# Designing a minibinder against a Gp138 domain protein

An arginine stands among the leucines and isoleucines of one target helix, offering a positive charge on a largely hydrophobic face. The target is a phage protein Gp138 N-terminal domain-containing protein from Levilactobacillus, possibly represented here by a single domain. Every structure and outcome below comes from computation, and none has been measured.

Target sequence: MKGGENLLLALIDQRVLSAISGLKGVYRAGVIATSPLTVQPRALTEDGKKQTAVRNVGQLDFASFIKGAEARPLKVEDEVLVAVVSDGTSTFQKGKDYRADPYRANSIDSSIVLGVTK

Starting binder, 93 residues: SDEDEELMRANGIEPIYDPETGEFINFVVEIPESDGPAAVLFAFTTIAAWEVLAEAEGLSIEEIKADPKLNARAHKLIAITYARRYAEMKRQQ

A model of the two together, with the target as the first chain:
């Protein structure tokens, strides 16, 4: 069946590919607050110290990575998988004059909870 | 379609149909914890599908969830997009 459904699928696919191209990394964390959503990365620094907690983390509207798991609101002490995604583009300026100085577009990273782990 | 259903099942998506109408209403996804790429793909597919459908309908995500037909449509879009993209990624490896 052609028509509006195929257009929606194409738009969704393009957004997925764009999001994947902006992915910087994935890490495990514990939820330490929910308002705003804040997570504590589990990997320690080389010094053996906790990393800085990440505030204002986005979340999916209920996804499950485990068969049979039910979606629910995140709560403190949940273990989660977090993605870091760049919102900006690196260094390239479309349709504009090239400047002589080295430049780099500032990227605004977003952290997004992908799901609850066990 | 039968092709999409086969693709879903081959890629970890089990469709759920309304026993009264036979229509697609939801799915169960199975992603092994060791398959990070699949988990990322599914997460981004979910986000993208809800955003695109909300924009297309001029509704909030809550309004879509409250309408059984639109909610089922969102889930179908997720399932098809994920299954197709994951199959393509596997083929290119």
């Amino acid at each position: 069946m052609k028509g509006g459904e195929n257009l929606l699928l194409a738009l969704i696919d393009q957004r997925v590919l764009s999001a994947i191209s902006g992915l910087k990394g994935v890490y495990r964390a514990g939820v330490i607050a929910t308002s705003p959503l804040t997570v504590q990365p589990r990997a320690l620094t080389e010094d053996g110290k906790k990393q800085t907690a990440v505030r204002n983390v986005g979340q999916l509207d209920f996804a499950s990575f485990i068969k049979g798991a039910e979606a629910r609101p995140l709560k403190v002490e949940d273990e989660v998988l977090v993605a870091v995604v760049s919102d900006g583009t690196s260094t390239f300026q479309k349709g504009k004059d090239y400047r002589a100085d080295p430049y780099r577009a500032n990227s605004i990273d977003s952290s997004i909870v992908l799901g609850v782990t066990k | 379609s039968d092709e999409d259903e086969e693709l879903m099942r081959a890629n970890g998506i089990e469709p759920i149909y309304d026993p009264e109408t036979g229509e697609f209403i939801n799915f169960v996804v199975e992603i092994p914890e060791s398959d990070g790429p699949a988990a990322v793909l599914f997460a981004f597919t979910t986000i993208a599908a809800w955003e695109v459908l909300a924009e297309a309908e001029g509704l909030s995500i809550e309004e879509i969830k409250a309408d059984p037909k639109l909610n089922a449509r969102a889930h179908k879009l997720i399932a098809i997009t994920y299954a197709r993209r994951y199959a393509e990624m596997k083929r290119q490896q």

The arginine is target R15, and it forms salt bridges with E51 and E55 in the binder's helix 2. That helix also lays F44 against target A19, I20 and V85, while the binder's helix 4 covers target L8, L9 and I12. Each step mutates the parent sequence, meaning the best design so far, and is judged against it.

## Along binder helix 2

The first step is G36I, at a helix 2 glycine that has no lasting contact with the target. The mutation is predicted to be beneficial, and I36 enters the parent sequence. The isoleucine rests against target V26 and L81, so the gain probably comes from covering hydrophobic surface that glycine, with no side chain, cannot reach.

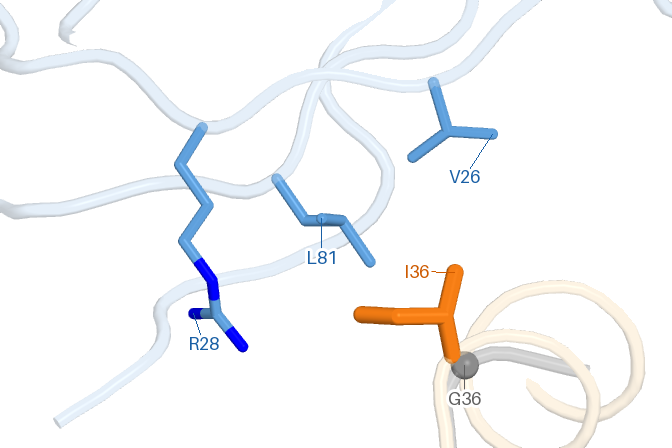
G36I is shown with target V26, R28 and L81, with the old residue in gray, the new side chain in orange and target residues in blue. The close-ups each come from a single predicted structure, whose polar contacts are dashed; the discussion ignores those that don't recur across predictions.

The next step combines V52D and E55D. Binder V52 lies against target L8, L11, I12 and R15, and E55 pairs with R15. The predicted effect is neutral, and the parent stays. D55 gives up the salt bridge and only grazes target K94, but D52 forms its own bridge to R15 while still touching I12. One acid may be standing in for the other.

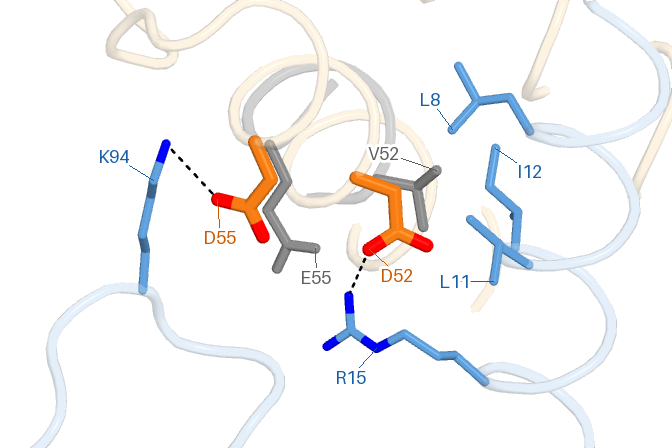
V52D and E55D are shown with target L8, L11, I12, R15 and K94.

I36V and A56V follow, changing the isoleucine on target V26 and L81 and an alanine that brushes target L8. By the model, this variant is about as likely to bind as the parent, and it is set aside. V36 keeps L81 but loses V26, and V56 gets no firmer hold on L8. A smaller hydrophobic residue appears adequate at position 36.

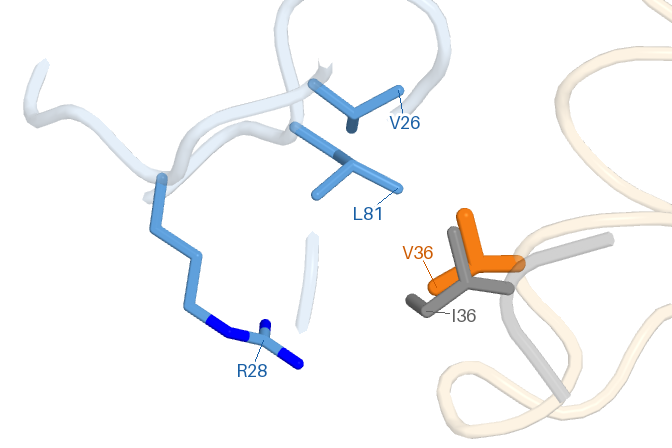
I36V is shown with target V26, R28 and L81.

A49K and E55R place positive charges where the binder's alanine meets target I12 and its glutamate meets R15. The result is a far poorer predicted binder. K49 still touches I12, but R55 finds no regular partner, and binder V52 loses R15. A lysine is likely too large and polar for the space against I12, and an arginine may be repelled by R15. This step cannot apportion the loss between them.

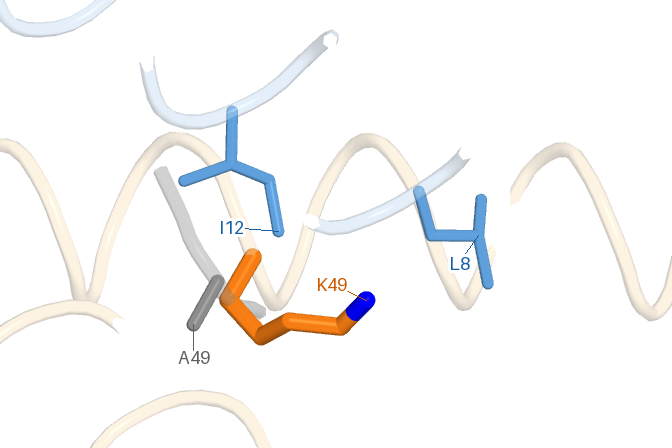
A49K is shown with target L8 and I12.

## The edges of the interface

F27P alters the binder's strand 2, where the phenylalanine lightly touches target G68. The mutation is expected to reduce affinity. P27 makes no persistent contact, and the binder settles into a different position. Proline lacks an amide hydrogen and restricts the backbone, so a distorted strand is a plausible cause.

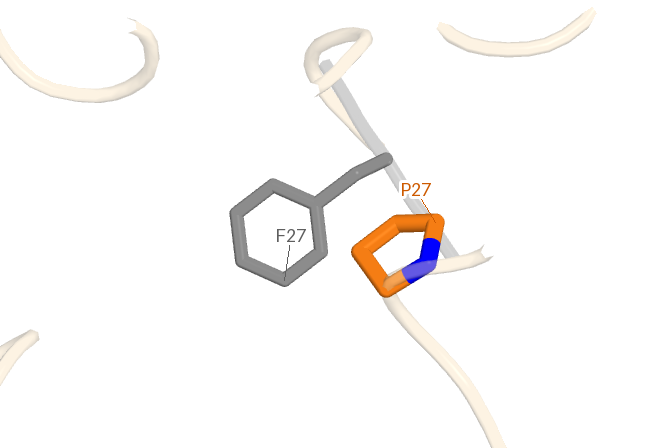
F27P is shown with the old binder laid onto the new pose, and no target residue is near enough to draw.

In helix 4, H75N replaces a histidine that does not consistently reach the target. The score is essentially unchanged, and the parent is retained. N75 just skims target K67, apparently too lightly to matter.

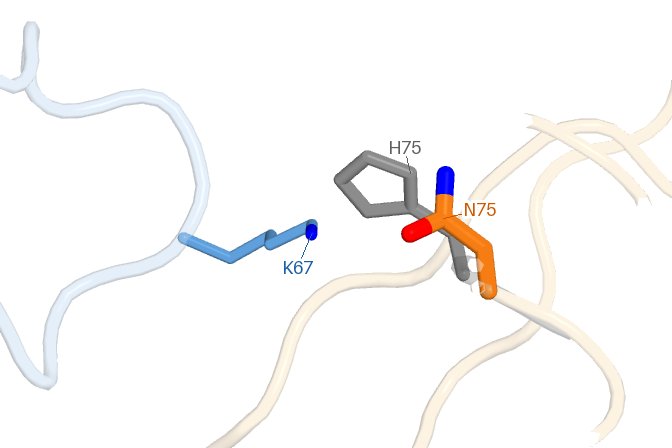
H75N is shown with target K67.

The next step pairs I47L, at a helix 2 residue resting on target L60, with R73V, at a helix 4 residue that grazes target L8. Together they are predicted to be neutral and are not kept. L47 holds L60 and adds target F62, V73 is out of contact, and binder K76 gains a salt bridge to target E5. Leucine preserves the size and hydrophobicity of isoleucine, which may explain the tolerance.

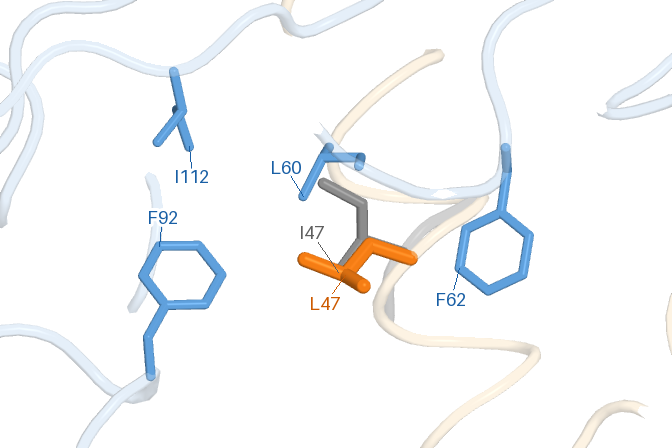
I47L is shown with target L60, F62, F92 and I112.

E30D shortens a binder loop residue that forms a salt bridge with target K67, while I36Y enlarges the residue on target V26 and L81. The variant is neither a better nor a poorer predicted binder, so the parent stands. D30 touches K67 without the bridge, and Y36 covers the same residues as isoleucine. With valine, isoleucine and tyrosine all accommodated, position 36 seems to need a nonpolar surface more than a particular shape.

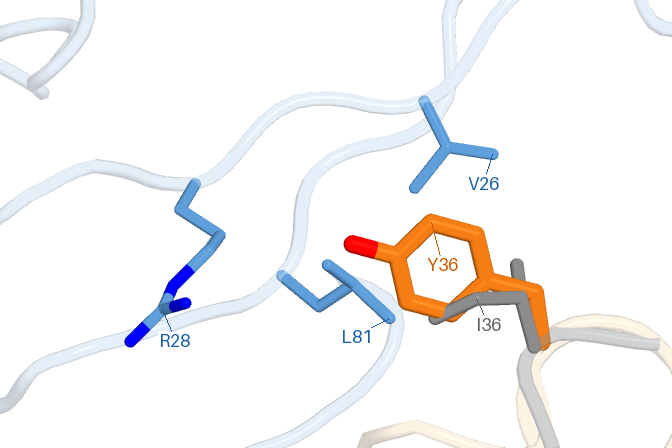
I36Y is shown with target V26, R28 and L81.

## The hydrophobic face and nearby charges

V40W and A49Y introduce aromatic rings into helix 2, where the valine contacts target L23 and the alanine contacts target I12. By the model, this design is far less likely to bind. No reliable arrangement of the complex emerges, so new contacts cannot be assigned. Crowding is a reasonable inference. Both variants with a large residue at position 49 fare badly, although each carries a second mutation that could be responsible.

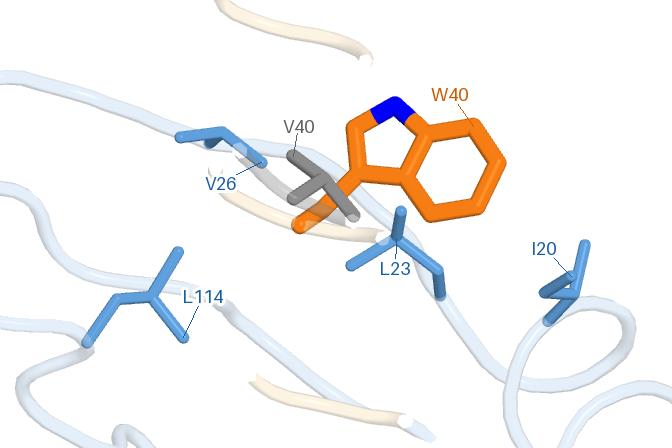
V40W is shown with target I20, L23, V26 and L114.

E33R and V52F come next. Binder E33, in a loop, makes a backbone hydrogen bond to target R28 and lies against K118, and V52 occupies the patch of target L8, L11, I12 and R15. The pair is inferior by the score. R33 stays on K118 and hydrogen-bonds to the backbone of target T117. F52 keeps the valine's partners, but the bridge from binder E55 to R15 disappears. The ring may disturb that bridge, or the new arginine may suit its basic surroundings poorly.

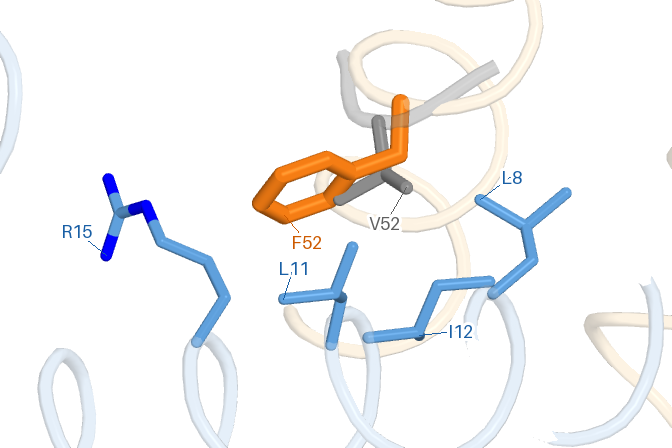
V52F is shown with target L8, L11, I12 and R15.

E62R reverses a charge in the binder's helix 3, where the glutamate sits near the like charge of target D61. No change in affinity is expected, and the mutation is dropped. R62 forms no stable contact with D61 or any other target residue. The original repulsion was probably weak, as it often is between charges exposed to water.

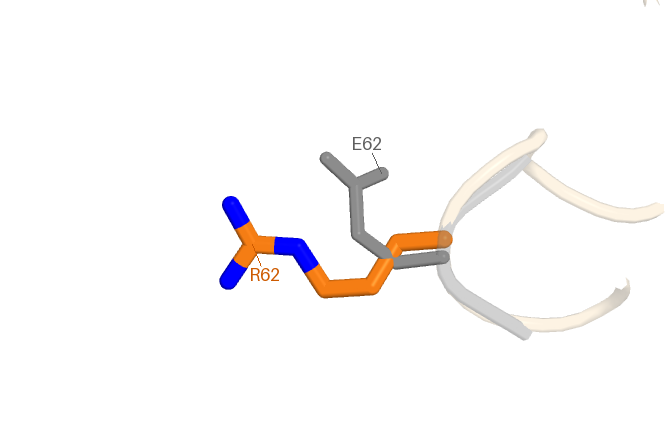
E62R is shown with the old binder laid onto the new pose, and no target residue lies within drawing range.

K76Y changes a helix 4 lysine that makes only glancing contact with target E5. The prediction is again neutral, leaving the parent in place. The tyrosine touches E5 just as lightly, which suggests that its ring finds little to cover.

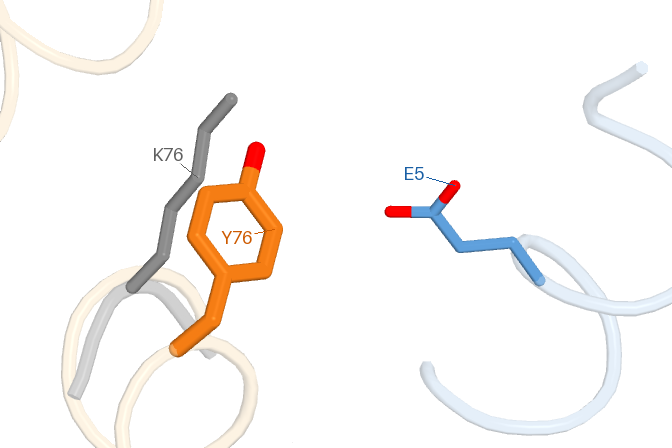
K76Y is shown with target E5.

V52L and E62K revisit the valine on target L8, L11, I12 and R15 and the glutamate near target D61. This variant scores level with the parent and does not replace it. L52 retains L11, I12 and R15 but not L8, and K62 stays clear of the target. A modest enlargement seems acceptable at position 52, while neither basic residue tried at 62 takes advantage of D61.

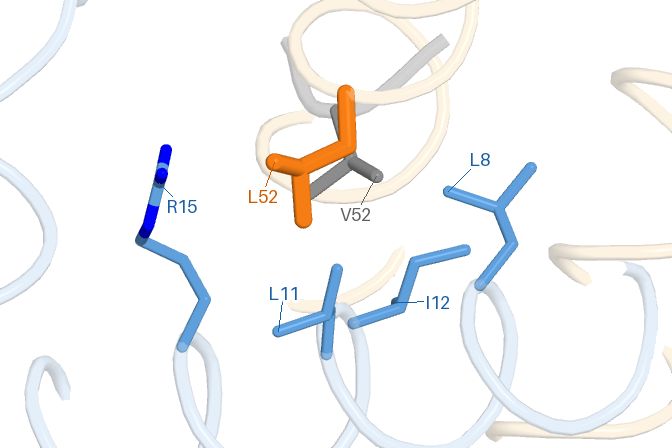
V52L is shown with target L8, L11, I12 and R15.

## Around target F62, F65 and K67

A39L and T46F enlarge two helix 2 residues. In the parent, the alanine brushes target L81 and the threonine lies against target F62. The pair is expected to enhance affinity, and both mutations join I36 in the parent sequence. F46 contacts target F62 and F65, while L39 lightly touches target I66, L81 and L114.

Strand 2 also engages: binder F27 now rests on F65, and V29 contacts I66 and makes a backbone hydrogen bond with F65. The added hydrophobic bulk may organize this part of the interface so that the strand can pair with it. Neither mutation is tested alone, so the credit belongs to the pair.

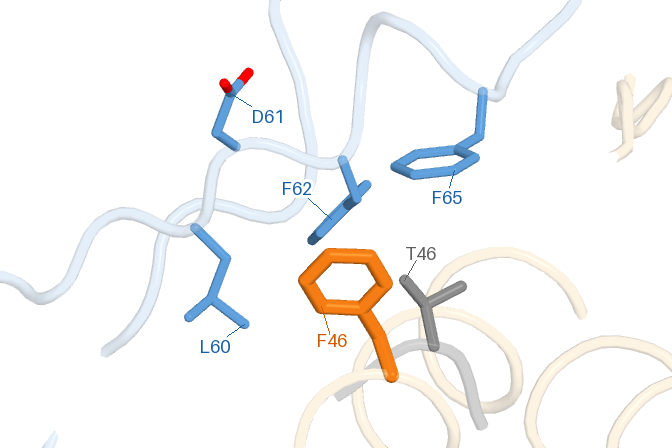
T46F is shown with target L60, D61, F62 and F65.

V28E puts an acid in strand 2, at a valine that lies against target K67. Predicted binding is about the same, and valine is kept. E28 also lies against K67 but forms no salt bridge, and binder V40 loses target L23. Placing opposite charges side by side does not guarantee that they pair.

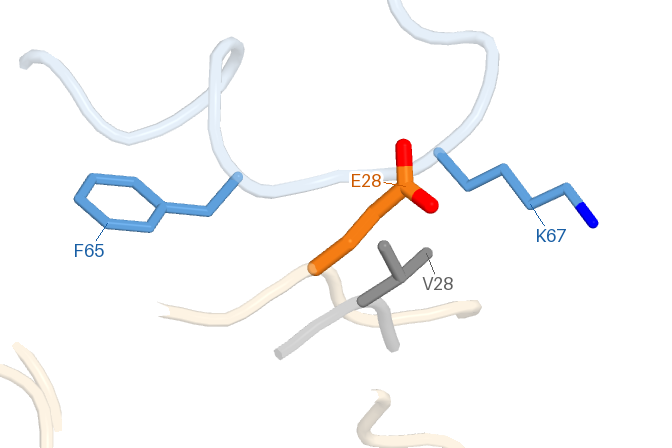
V28E is shown with target F65 and K67.

E30D is now made alone, in a parent where the glutamate only grazes target K67. It is predicted to be deleterious. D30 does form a salt bridge with K67, but binder F27 loses F65, V28 loses K67, and V29 loses its backbone hydrogen bond to F65. The shorter acid may reach the lysine at the strand's expense. That would fit its neutral showing alongside I36Y, when the parent lacked these F65 contacts.

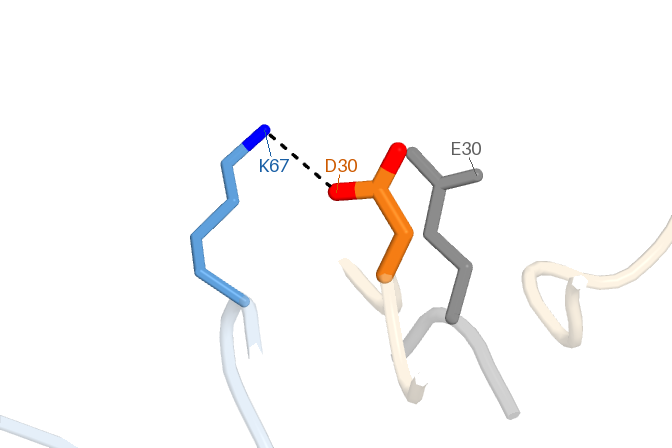
E30D is shown with target K67.

F27P and V28E together change the strand 2 residues resting on target F65 and K67. The variant is far inferior by the score. Neither new residue keeps hold of the target, the binder moves, and its V29 loses the backbone hydrogen bonds to F65 and K67. Since V28E alone is neutral, the proline is the likelier cause.

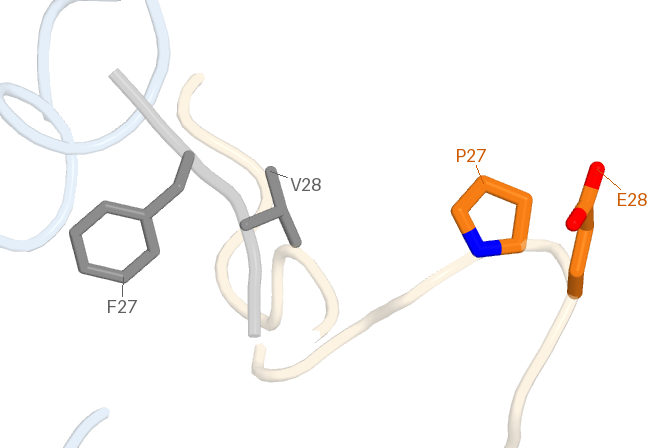
F27P and V28E are shown with the old binder laid onto the new pose, with no target residue close enough to appear.

F27P is then made by itself, again removing the ring that lies on target F65. A large reduction in affinity is expected. P27 merely brushes target V116, and the binder is displaced. Its V28 loses K67, while V29 loses both I66 and the hydrogen bond to F65. Proline is therefore sufficient for a large predicted loss. The penalty exceeds that in the earlier parent, probably because the strand now has more contacts to lose.

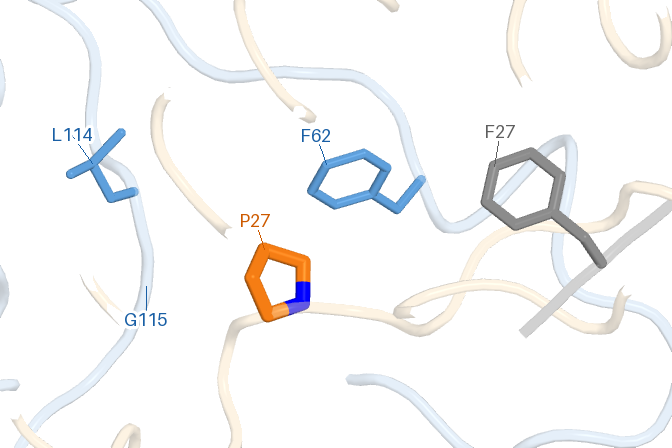
F27P is shown with the old binder laid onto the new pose, beside target F62, L114 and G115.

## What the site asks of a binder

The best design carries G36I, A39L and T46F. It is a far better predicted binder than the starting sequence, and its interface is modelled with confidence.

Final binder sequence: SDEDEELMRANGIEPIYDPETGEFINFVVEIPESDIPALVLFAFTFIAAWEVLAEAEGLSIEEIKADPKLNARAHKLIAITYARRYAEMKRQQ

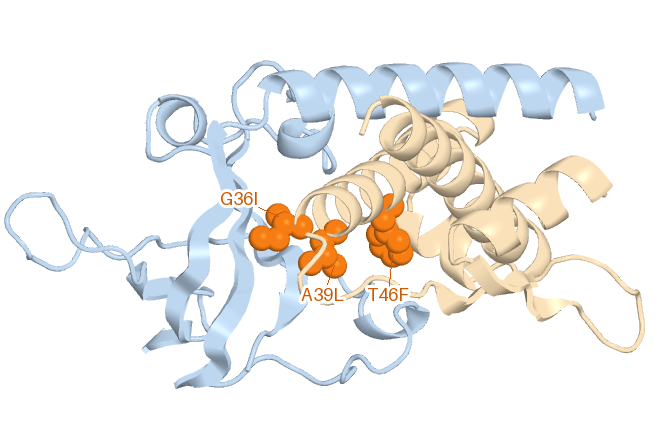
The whole final complex is shown with the target in pale blue, the binder in pale orange and the side chains that differ from the start as orange spheres.

The predictions favor broad hydrophobic coverage by helix 2. Binder position 36 needs a nonpolar surface for target V26 and L81, with some freedom of size. Leucine at 39 and phenylalanine at 46 are favored together, the ring joining binder F42 on target F62 and F65. Isoleucine or leucine suits position 47 against target L60. Binder F44, on target A19, I20 and L23, and L77, I80 and T81, along target L8, L9 and I12, also carry the modelled interface, though no step tests them.

The predictions also favor an intact strand 2, with binder F27 on target F65 and the V29 backbone bonded to F65 and K67. Target R15 appears to want acidic partners, supplied here by binder E51 and E55, with a medium-sized residue at 52. The substitutions tried at binder positions 62, 75 and 76 offer no predicted gain.

The clearest things to avoid are proline at binder position 27 and, once the strand is engaged, aspartate at 30. Paired mutations give less certain warnings against bulky residues at 40, 49 and 52 and against arginine at 33 or 55. On this target, the predictions reward covering hydrophobic surface where there is room, provided the backbone pairing survives.